# Design review: an antibody Fv against the DNA ligase 3 BRCT domain

Target, the BRCT domain of Dictyostelium discoideum DNA ligase 3: PSLPIFEDVNAVIDSKTIDQVDVKRLINSIKTMGGRVSDKWQQVGIGKTTHLICNGMSDLYLHVDRLGGTIVLPNWVDQCFGSDKLLPLHEDYI

Starting Fv: VH: QVQLQQWGAGLLKPSETLSLTCAVYGGSYEDLYISWIRQPPGKGLEWIGEISYSGSATYNPSLKSRVTMSVDTSKNQFSLKVSSVTAADTAVYFCAREDLFDDEDDVWGKGTTVTVSS VL: QSVLTQPPSASGTPGQRVSISCSGSSSNIGRYAVWWYQQLPGTAPKLLIFLNNGRPSGVPDRFSGSKSGTSASLAISGLRSEDEADYYCAAWDLSTNIDVFGTGTKVTVL

Predicted complex (target, then binder):
């Protein structure tokens, strides 16, 4: 079996900026790649979240940005899934 | 822990509207998805659809024209309506909660038997 | 259309290994993880396997899941009389944007 490419990913999906159908696709993609999905941003400690998946401005976006957390577009997840590779965070994914 | 209670009319005549309710107790509401699944007597499971707490719904395309799901957030109740029922809609109807944040957590209602008379 | 195909039945004697196949397509199993459910007579289904091969707490390790290509498999080793039940696979399907169930397999312990 291949190494899970998202084994170190613990994502929060901002459902206020992403349609429900896309949220479900993203969750299924993240989990299939071996990642976790969490309901709340946690900056430190056990259960630390690693990526906020967000497609626009929201209170959650501003909160995570203020903390210096990593925020990415859904396209990053989709491209990692399609290529079966953990892609670097280029400008097109931020 | 999360629990689901189901109720609704169990005996219907053809052309009536089936109406079922699923109440959610315990747990967080905001990221909750409720699925509706049915099982005709002696047959397999058929996914009807799912609805979020915000009211966004996705329906099985084969049933979409007759099915409506809704949520009453003030009561934490999810509803399923199936219009223009026939004998083919006779089944046990389940609601199930999908916990997107805990892959092991699996909660189903006990089911509501619906019979559509001939 | 959007359904996962399983054999209608499978059987074995106590102690044997029974495998149940689940055949899908590139829009579901070929793309996304598979769940398995056990349904004892007269009850609601219960989650047996999550994310292809994970076991919830309380599920014995004699139940195992695997996936290859557009097919998945549930294996029951050390078959016991209490395993007599209906088994369903399930997966999210991109083409319909909804979960789809397998046709179901009745396991009989001889």
């Amino acid at each position: 079996p291949s190494l899970p490419i998202f084994e170190d990913v613990n994502a929060v999906i901002d459902s206020k900026t992403i349609d429900q159908v896309d949220v479900k696709r993203l969750i299924n993609s993240i989990k299939t790649m071996g990642g976790r999905v969490s309901d709340k941003w946690q900056q430190v400690g056990i259960g630390k979240t690693t990526h906020l998946i967000c497609n626009g401005m929201s209170d959650l976006y501003l909160h995570v940005d203020r903390l210096g957390g990593t925020i990415v577009l859904p396209n990053w997840v989709d491209q990692c899934f399609g290529s079966d590779k953990l892609l670097p965070l280029h400008e097109d994914y931020i | 822990q999360v629990q689901l209670q189901q109720w609704g009319a169990g005996l219907l005549k053809p052309s009536e509207t089936l109406s079922l309710t699923c109440a959610v107790y315990g747990g967080s509401y905001e990221d909750l998805y409720i699925s509706w699944i049915r099982q005709p007597p002696g047959k397999g499971l058929e996914w009807i659809g799912e609805i979020s707490y915000s009211g966004s719904a996705t329906y099985n395309p084969s049933l979409k024209s007759r099915v409506t799901m809704s949520v009453d957030t003030s009561k934490n109740q999810f509803s399923l309506k199936v219009s223009s029922v026939t004998a083919a809609d006779t089944a046990v109807y389940f609601c199930a909660r999908e916990d997107l944040f805990d892959d092991e957590d699996d909660v189903w209602g006990k089911g509501t038997t619906v019979t559509v008379s001939s | 259309q959007s359904v996962l195909t399983q054999p209608p039945s499978a059987s074995g004697t106590p102690g044997q290994r029974v495998s149940i196949s689940c055949s899908g397509s590139s829009s579901n199993i070929g793309r996304y993880a598979v769940w398995w459910y056990q349904q004892l007579p007269g009850t609601a289904p219960k989650l047996l396997i999550f994310l292809n091969n994970g076991r919830p707490s309380g599920v014995p390790d004699r139940f195992s899941g695997s996936k290859s290509g557009t097919s998945a498999s549930l294996a029951i080793s050390g078959l016991r009389s209490e395993d007599e039940a209906d088994y369903y696979c399930a997966a999210w399907d991109l083409s319909t944007n909804i979960d789809v169930f397998g046709t179901g397999t009745k396991v009989t312990v001889l």

The site centred on a helical stretch of the target from Q20 to T32, rich in positive charge from K24, R25 and K31. It also took in V37 and S38 on a strand, D39 and K40 in the following loop, and F81 on another helix. In the starting model, VH faced Q20, K24, I27, K31 and the strand, while VL covered V21, R25, N28, K31, T32 and F81.

All structures and effects on binding were computed by a predictive model, not measured. Each step applied one or more swaps to the baseline, the best design up to that point. Binder residues carry a VH or VL label, and unlabelled residues belong to the target. Numbering is sequential along each chain and follows no antibody scheme.

## The light-chain loops and CDR-H3

Step 1 made the swap VL D99Y in CDR-L3, and predicted affinity was far lower. The aspartate had only grazed K24, yet with tyrosine the Fv could not be placed confidently on the target. Losing a negative charge near the lysine may have mattered, as may the bulk of the ring, but there was no reliable pose to distinguish the two.

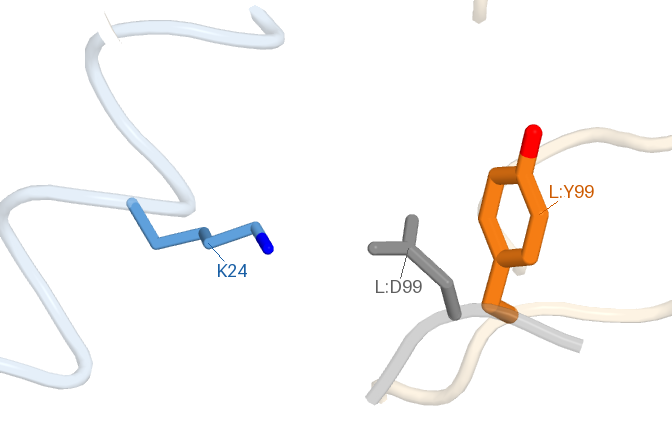
VL D99Y near target K24, with the old side chain in gray, the new one in orange and target residues in blue. In every panel, a dashed line is a polar contact in that particular model; the text follows the consensus of the predictions, so the two can differ.

Step 2, VH F101I + VL L51K, ranked lower than the baseline. In CDR-H3, the phenylalanine had lain against V37, S38 and D39, which isoleucine hardly reached. The new lysine in CDR-L2 still rested on K31, putting two positive side chains together. Contacts were both gained and lost elsewhere, and either swap could have caused the decline.

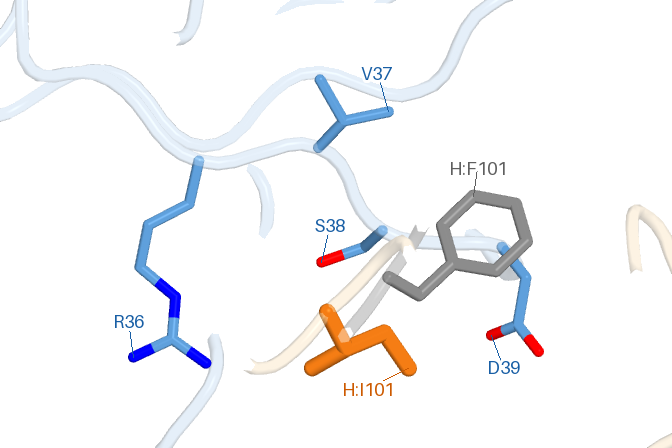
VH F101I beside target R36, V37, S38 and D39.

With VL A33L in step 3, the modelled interface improved. This CDR-L1 alanine had made a backbone hydrogen bond to T32, whereas leucine packed against both K31 and T32. VL D99 also gained a salt bridge to K24, while VL L51 lost its packing on K31. The longer aliphatic side chain probably covered the nonpolar parts of the lysine and threonine better. The swap entered the baseline.

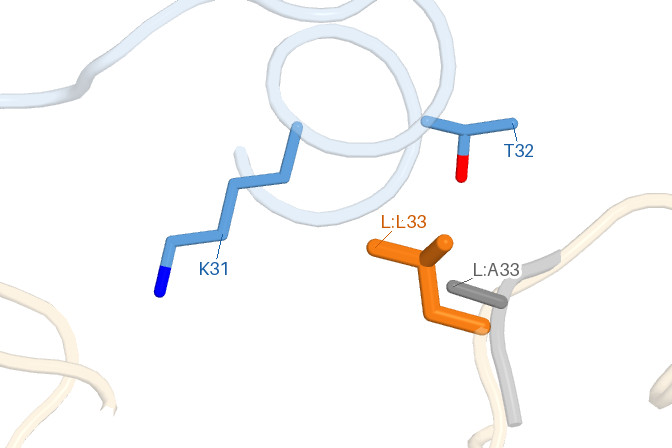
VL A33L beside target K31 and T32.

## The helix from Q20 to T32 and its flanks

Step 4 combined VH Y33N + VH E50Q + VH D103Q and came out far behind in the prediction. The salt bridge from VH E50 to K24 became a hydrogen bond, and the one from VH D103 to K31 became simple packing. The short asparagine in CDR-H1 also lost most of the tyrosine's contact with Q20. Neutralising the lysines' partners was a plausible cause, although the lost ring could have contributed.

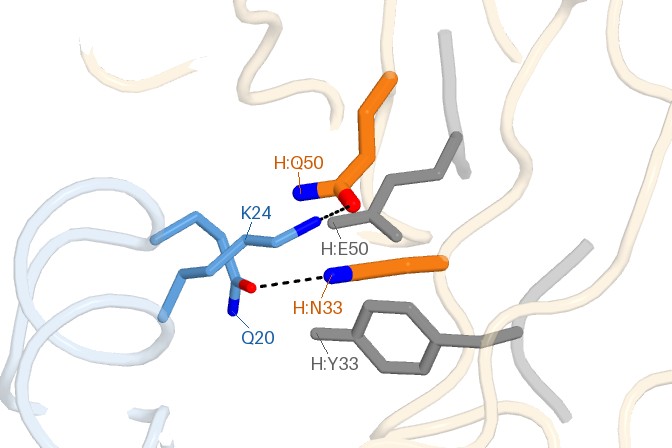
VH E50Q and VH Y33N with target Q20 and K24.

Step 5, VH S56T + VL L33Y, left predicted affinity about where it was, and neither swap was kept. Threonine sat against Q20 as serine had. The tyrosine retained packing on K31 and met T32 through a backbone hydrogen bond. VH Y33 gained a hydrogen bond to Q20, perhaps offsetting packing lost at K24 and V21.

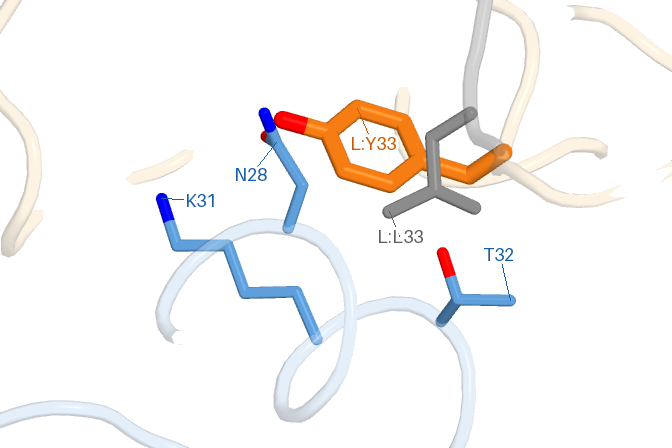
VL L33Y with target N28, K31 and T32.

In step 6, VH T58Y + VH F101Y, the modelled interface deteriorated. VH T58 in CDR-H2 had hydrogen-bonded to Q20, and its replacement leaned on V21 instead. VH Y101 covered V37, S38 and D39 just as the phenylalanine had. The lost bond was the visible cost, but neither swap was tested alone.

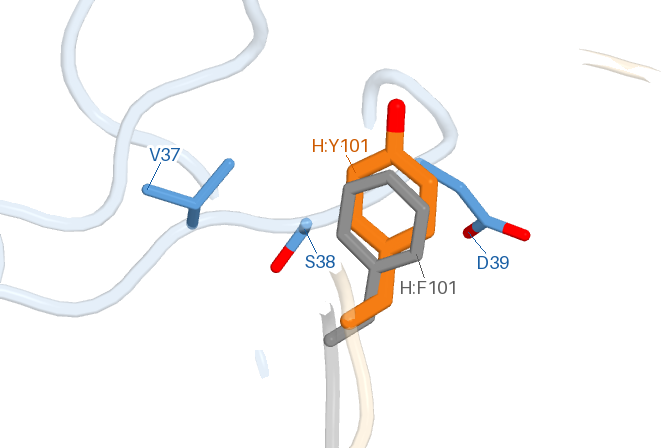
VH F101Y against target V37, S38 and D39.

Step 7 tried VH D31N + VH A57T + VH F101Y, and predicted affinity was lower. Asparagine removed a negative charge from CDR-H1 near D39, while making little contact itself. Threonine lost the alanine's faint touch on Q20, and the tyrosine again preserved the strand packing. These contacts did not explain the drop.

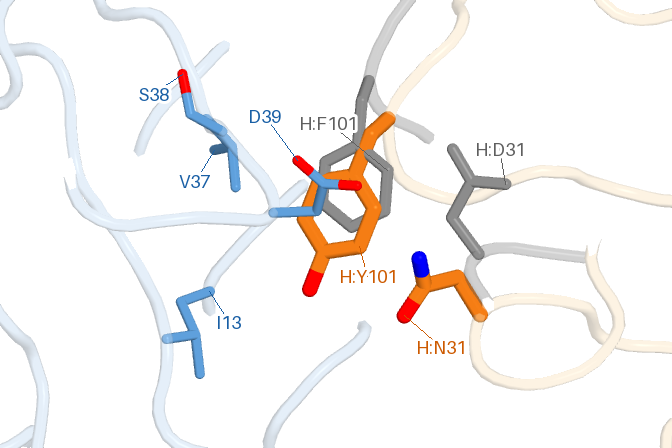
VH F101Y and VH D31N with target I13, V37, S38 and D39.

The single swap of step 8, VH E50R, ranked lower. Arginine still lay against K24, but it replaced a salt bridge with a close pairing of positive charges. With nothing else swapped, this was direct evidence that the model preferred an acid here, presumably for its charge.

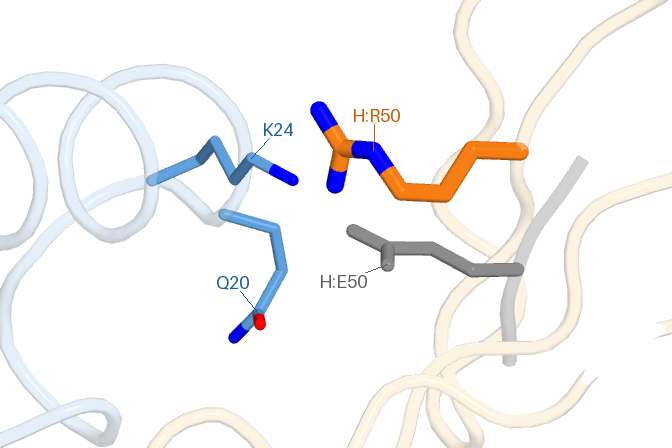
VH E50R near target Q20 and K24.

Step 9 tested VH A57T alone, and the prediction was essentially unchanged. The alanine had only brushed Q20, and threonine made no consistent target contact. It was not retained, and by itself it seemed an unlikely source of the decline in step 7.

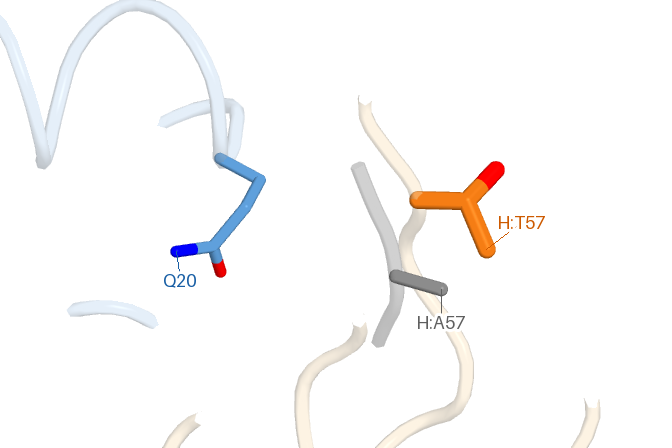
VH A57T near target Q20.

For step 10, VH E50K + VL L33Y, predicted affinity was much lower. The new lysine set a positive charge beside K24, which lost its salt bridges to both VH E50 and VL D99. The tyrosine packed on N28 and K31 and hydrogen-bonded to N28, giving up T32. Since step 5 had tolerated that tyrosine and step 8 had penalised a positive residue in place of VH E50, charge reversal was the likelier cause.

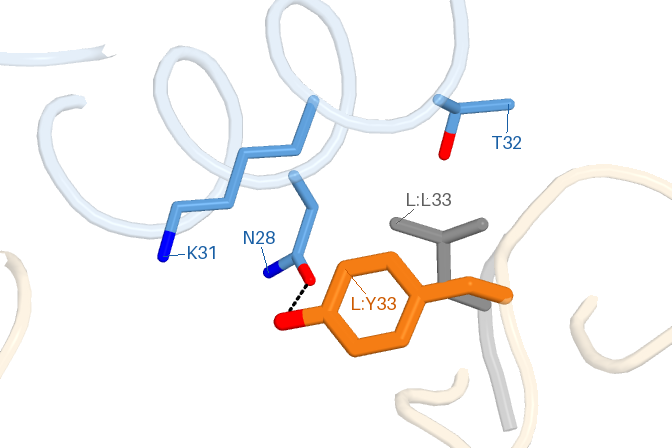
VL L33Y beside target N28, K31 and T32.

Step 11, VH Y33T + VL Y32L + VL N97W, fell behind the baseline in the prediction. Threonine scarcely reached Q20, and leucine kept the VL tyrosine's contact with F81 but not with N28. The tryptophan in CDR-L3 lay on R25, whereas asparagine had met V21. Trimming the aromatic side chains may have cost more than was recovered, even with VL L94 now reaching F81.

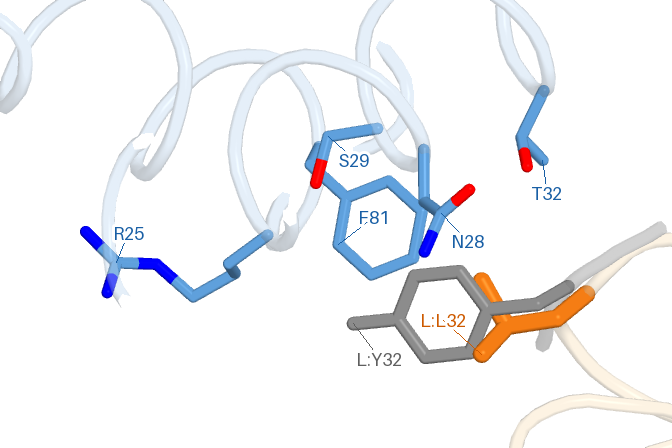
VL Y32L among target R25, N28, S29, T32 and F81.

## The heavy-chain loops between Q20 and D39

Step 12 paired VH L100W + VH F101Y in CDR-H3, and predicted affinity was higher. Tryptophan kept the leucine's packing on I27 and its backbone hydrogen bond to K31, and extended to K24, where VH E50 lost its packing. The tyrosine stayed on V37, S38 and D39. A broad indole ring suits both isoleucine and the aliphatic stem of lysine, which may explain the gain, though only the pair was tested. Both swaps joined VL A33L in the baseline.

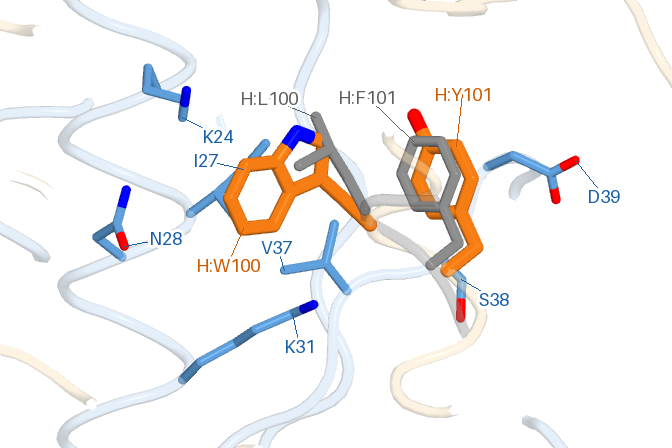
VH L100W and VH F101Y with target K24, I27, K31 and V37 to D39.

Step 13, VH L32A + VH A57T + VH W100L, ranked about level with that baseline and was not carried forward. The restored leucine left K24 and spread over I27, V37, S38 and D39, while VH Y101 reached R36. VH A32 had no steady target contact, and VH T57 only skimmed Q20. Other contacts with Q20 and K24 were lost. The tie suggested that tryptophan was not essential in this combination.

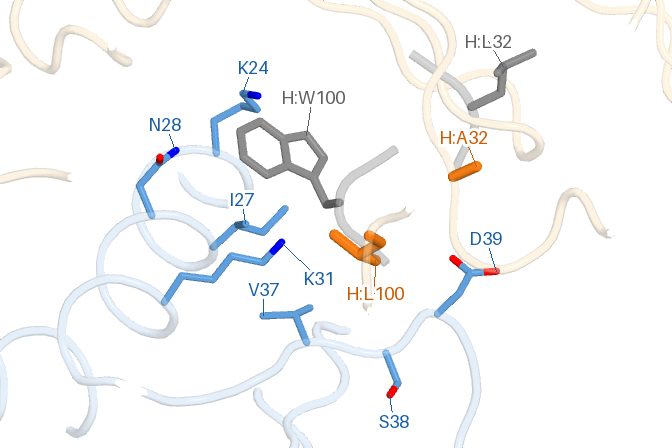
VH W100L and VH L32A with target K24, I27, K31 and V37 to D39.

VH D31S, in step 14, made no appreciable difference to predicted affinity. The aspartate had been in marginal contact with S15 and D39, and serine formed a hydrogen bond to D39. Such a bond may gain little if water can satisfy the same groups. The baseline kept its aspartate.

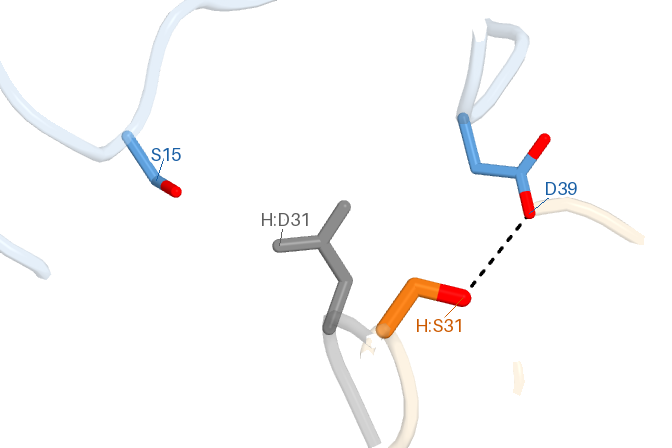
VH D31S near target S15 and D39.

Step 15 brought together VH L32A + VH A57T + VH T58Y and came out ahead in the prediction. VH T57 now made a backbone hydrogen bond to Q20. Where VH T58 had simply hydrogen-bonded to Q20, tyrosine bonded to its backbone and packed on both Q20 and K24. VH A32, like the leucine before it, made no steady contact.

Elsewhere, VH D31 settled against D39 and VL N97 bonded to the backbone of V21. VH Y33 and VH S56 stopped packing on Q20, and VH E98 lost its salt bridge to K24. VH Y58 had met V21 in step 6, so its placement appeared to depend on the surrounding sequence. All three swaps entered the baseline, with no way to credit just one.

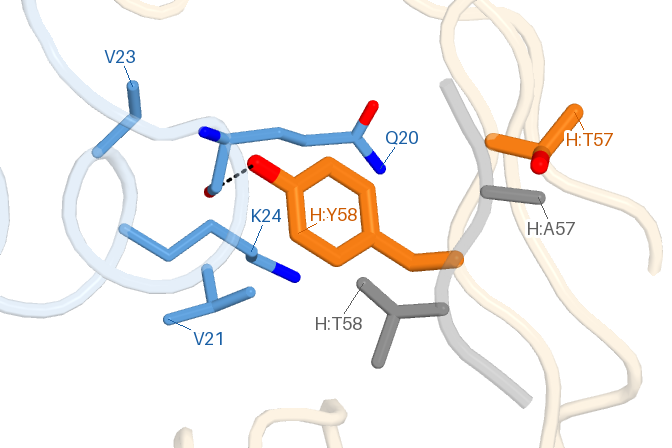
VH T58Y and VH A57T with target Q20, V21, V23 and K24.

## The strand edge and the F81 patch

In step 16, VH D31K + VH Y101M + VH D103I ranked far lower. No reliable pose emerged, so the new contacts were unknown. The swaps removed the ring lying along V37 to D39 and the acid paired with K31. A lysine near D39 might have looked complementary, but it did not rescue the combination.

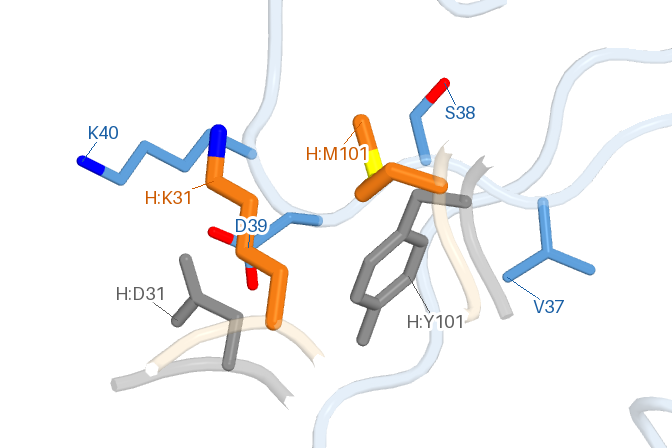
VH Y101M and VH D31K, laid onto the earlier design's pose, with target V37, S38, D39 and K40.

Step 17 introduced VL Y32F + VL L94G, and the modelled interface deteriorated. Phenylalanine preserved the packing on N28 and F81, but glycine had no side chain to replace the leucine on R25. VH Y58 also came off K24 and VL N97 lost its bond to V21, though some other VH packing returned. The glycine seemed the likelier cause, but a role for the missing hydroxyl could not be excluded.

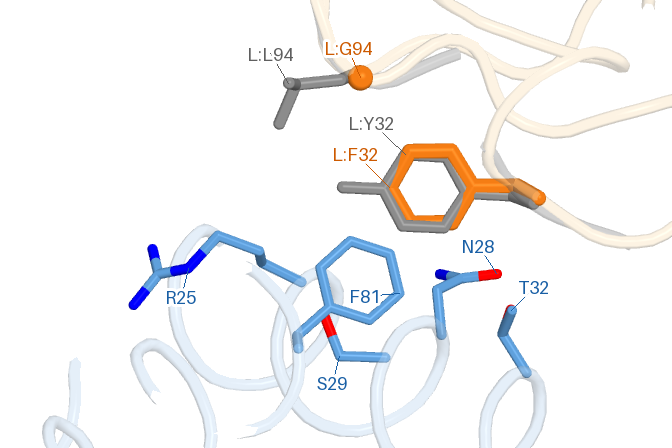
VL Y32F and VL L94G with target R25, N28, S29, T32 and F81.

After step 18, VH Y101R + VL Y32G, predicted affinity was far lower. Arginine only brushed V37, and glycine gave up N28 and F81 for a slight touch on T32. The Fv shifted, with VH W100 moving from K24 toward V37 and VH Y58 losing its bond to Q20. Removing aromatic support on both flanks of the helix probably unsettled the pose.

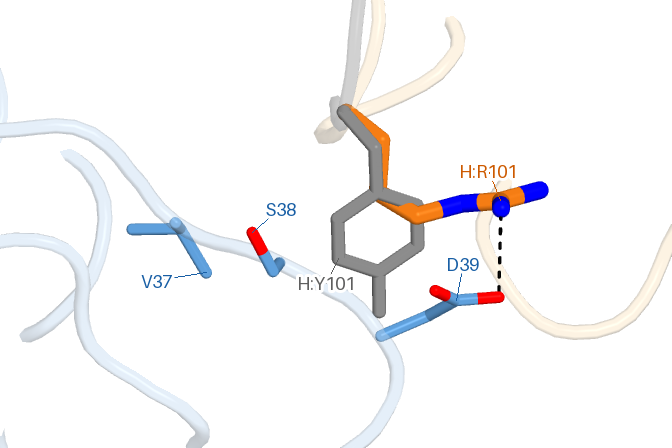
VH Y101R beside target V37, S38 and D39.

## The interface as a whole

The best design was the baseline set in step 15, which ranked far higher than the starting Fv. It carried VH L32A + VH A57T + VH T58Y + VH L100W + VH F101Y + VL A33L.

Final Fv: VH: QVQLQQWGAGLLKPSETLSLTCAVYGGSYEDAYISWIRQPPGKGLEWIGEISYSGSTYYNPSLKSRVTMSVDTSKNQFSLKVSSVTAADTAVYFCAREDWYDDEDDVWGKGTTVTVSS VL: QSVLTQPPSASGTPGQRVSISCSGSSSNIGRYLVWWYQQLPGTAPKLLIFLNNGRPSGVPDRFSGSKSGTSASLAISGLRSEDEADYYCAAWDLSTNIDVFGTGTKVTVL

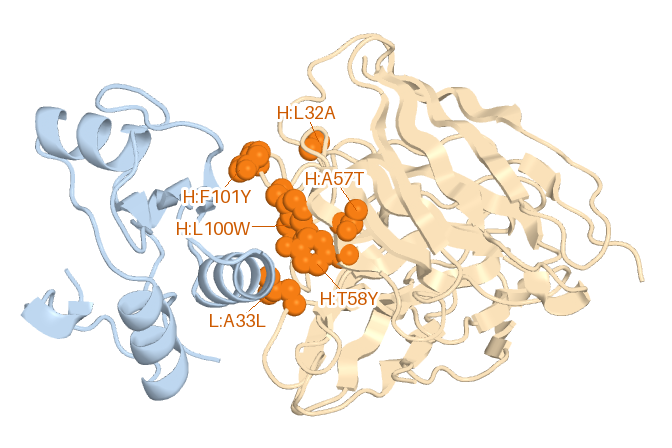
The final complex, with the target in pale blue, the binder in pale orange and side chains that differ from the start as orange spheres.

The predictions favored acids facing the helix's lysines: VH E50 and VL D99 at K24, and VH D103 at K31. They also favored nonpolar cover around those charges. VL L33 on K31 and T32 was the only gain isolated by a single swap. VH W100 on K24 and I27, and VH T57 and VH Y58 around Q20, came in combinations and appeared to depend on context.

On the flanks, the preferred designs kept aromatic rings, with VH F101 or VH Y101 along V37 to D39 and VL Y32 across N28 and F81. VL L94 supplied packing on R25, as did VL W92, which was never varied. Removing the charge of VH D31 near D39 brought no predicted benefit. The changes to avoid, on these predictions, were a positive residue in place of VH E50, tyrosine in place of VL D99, and combinations that neutralised the salt bridges or stripped away the flanking rings and VL L94.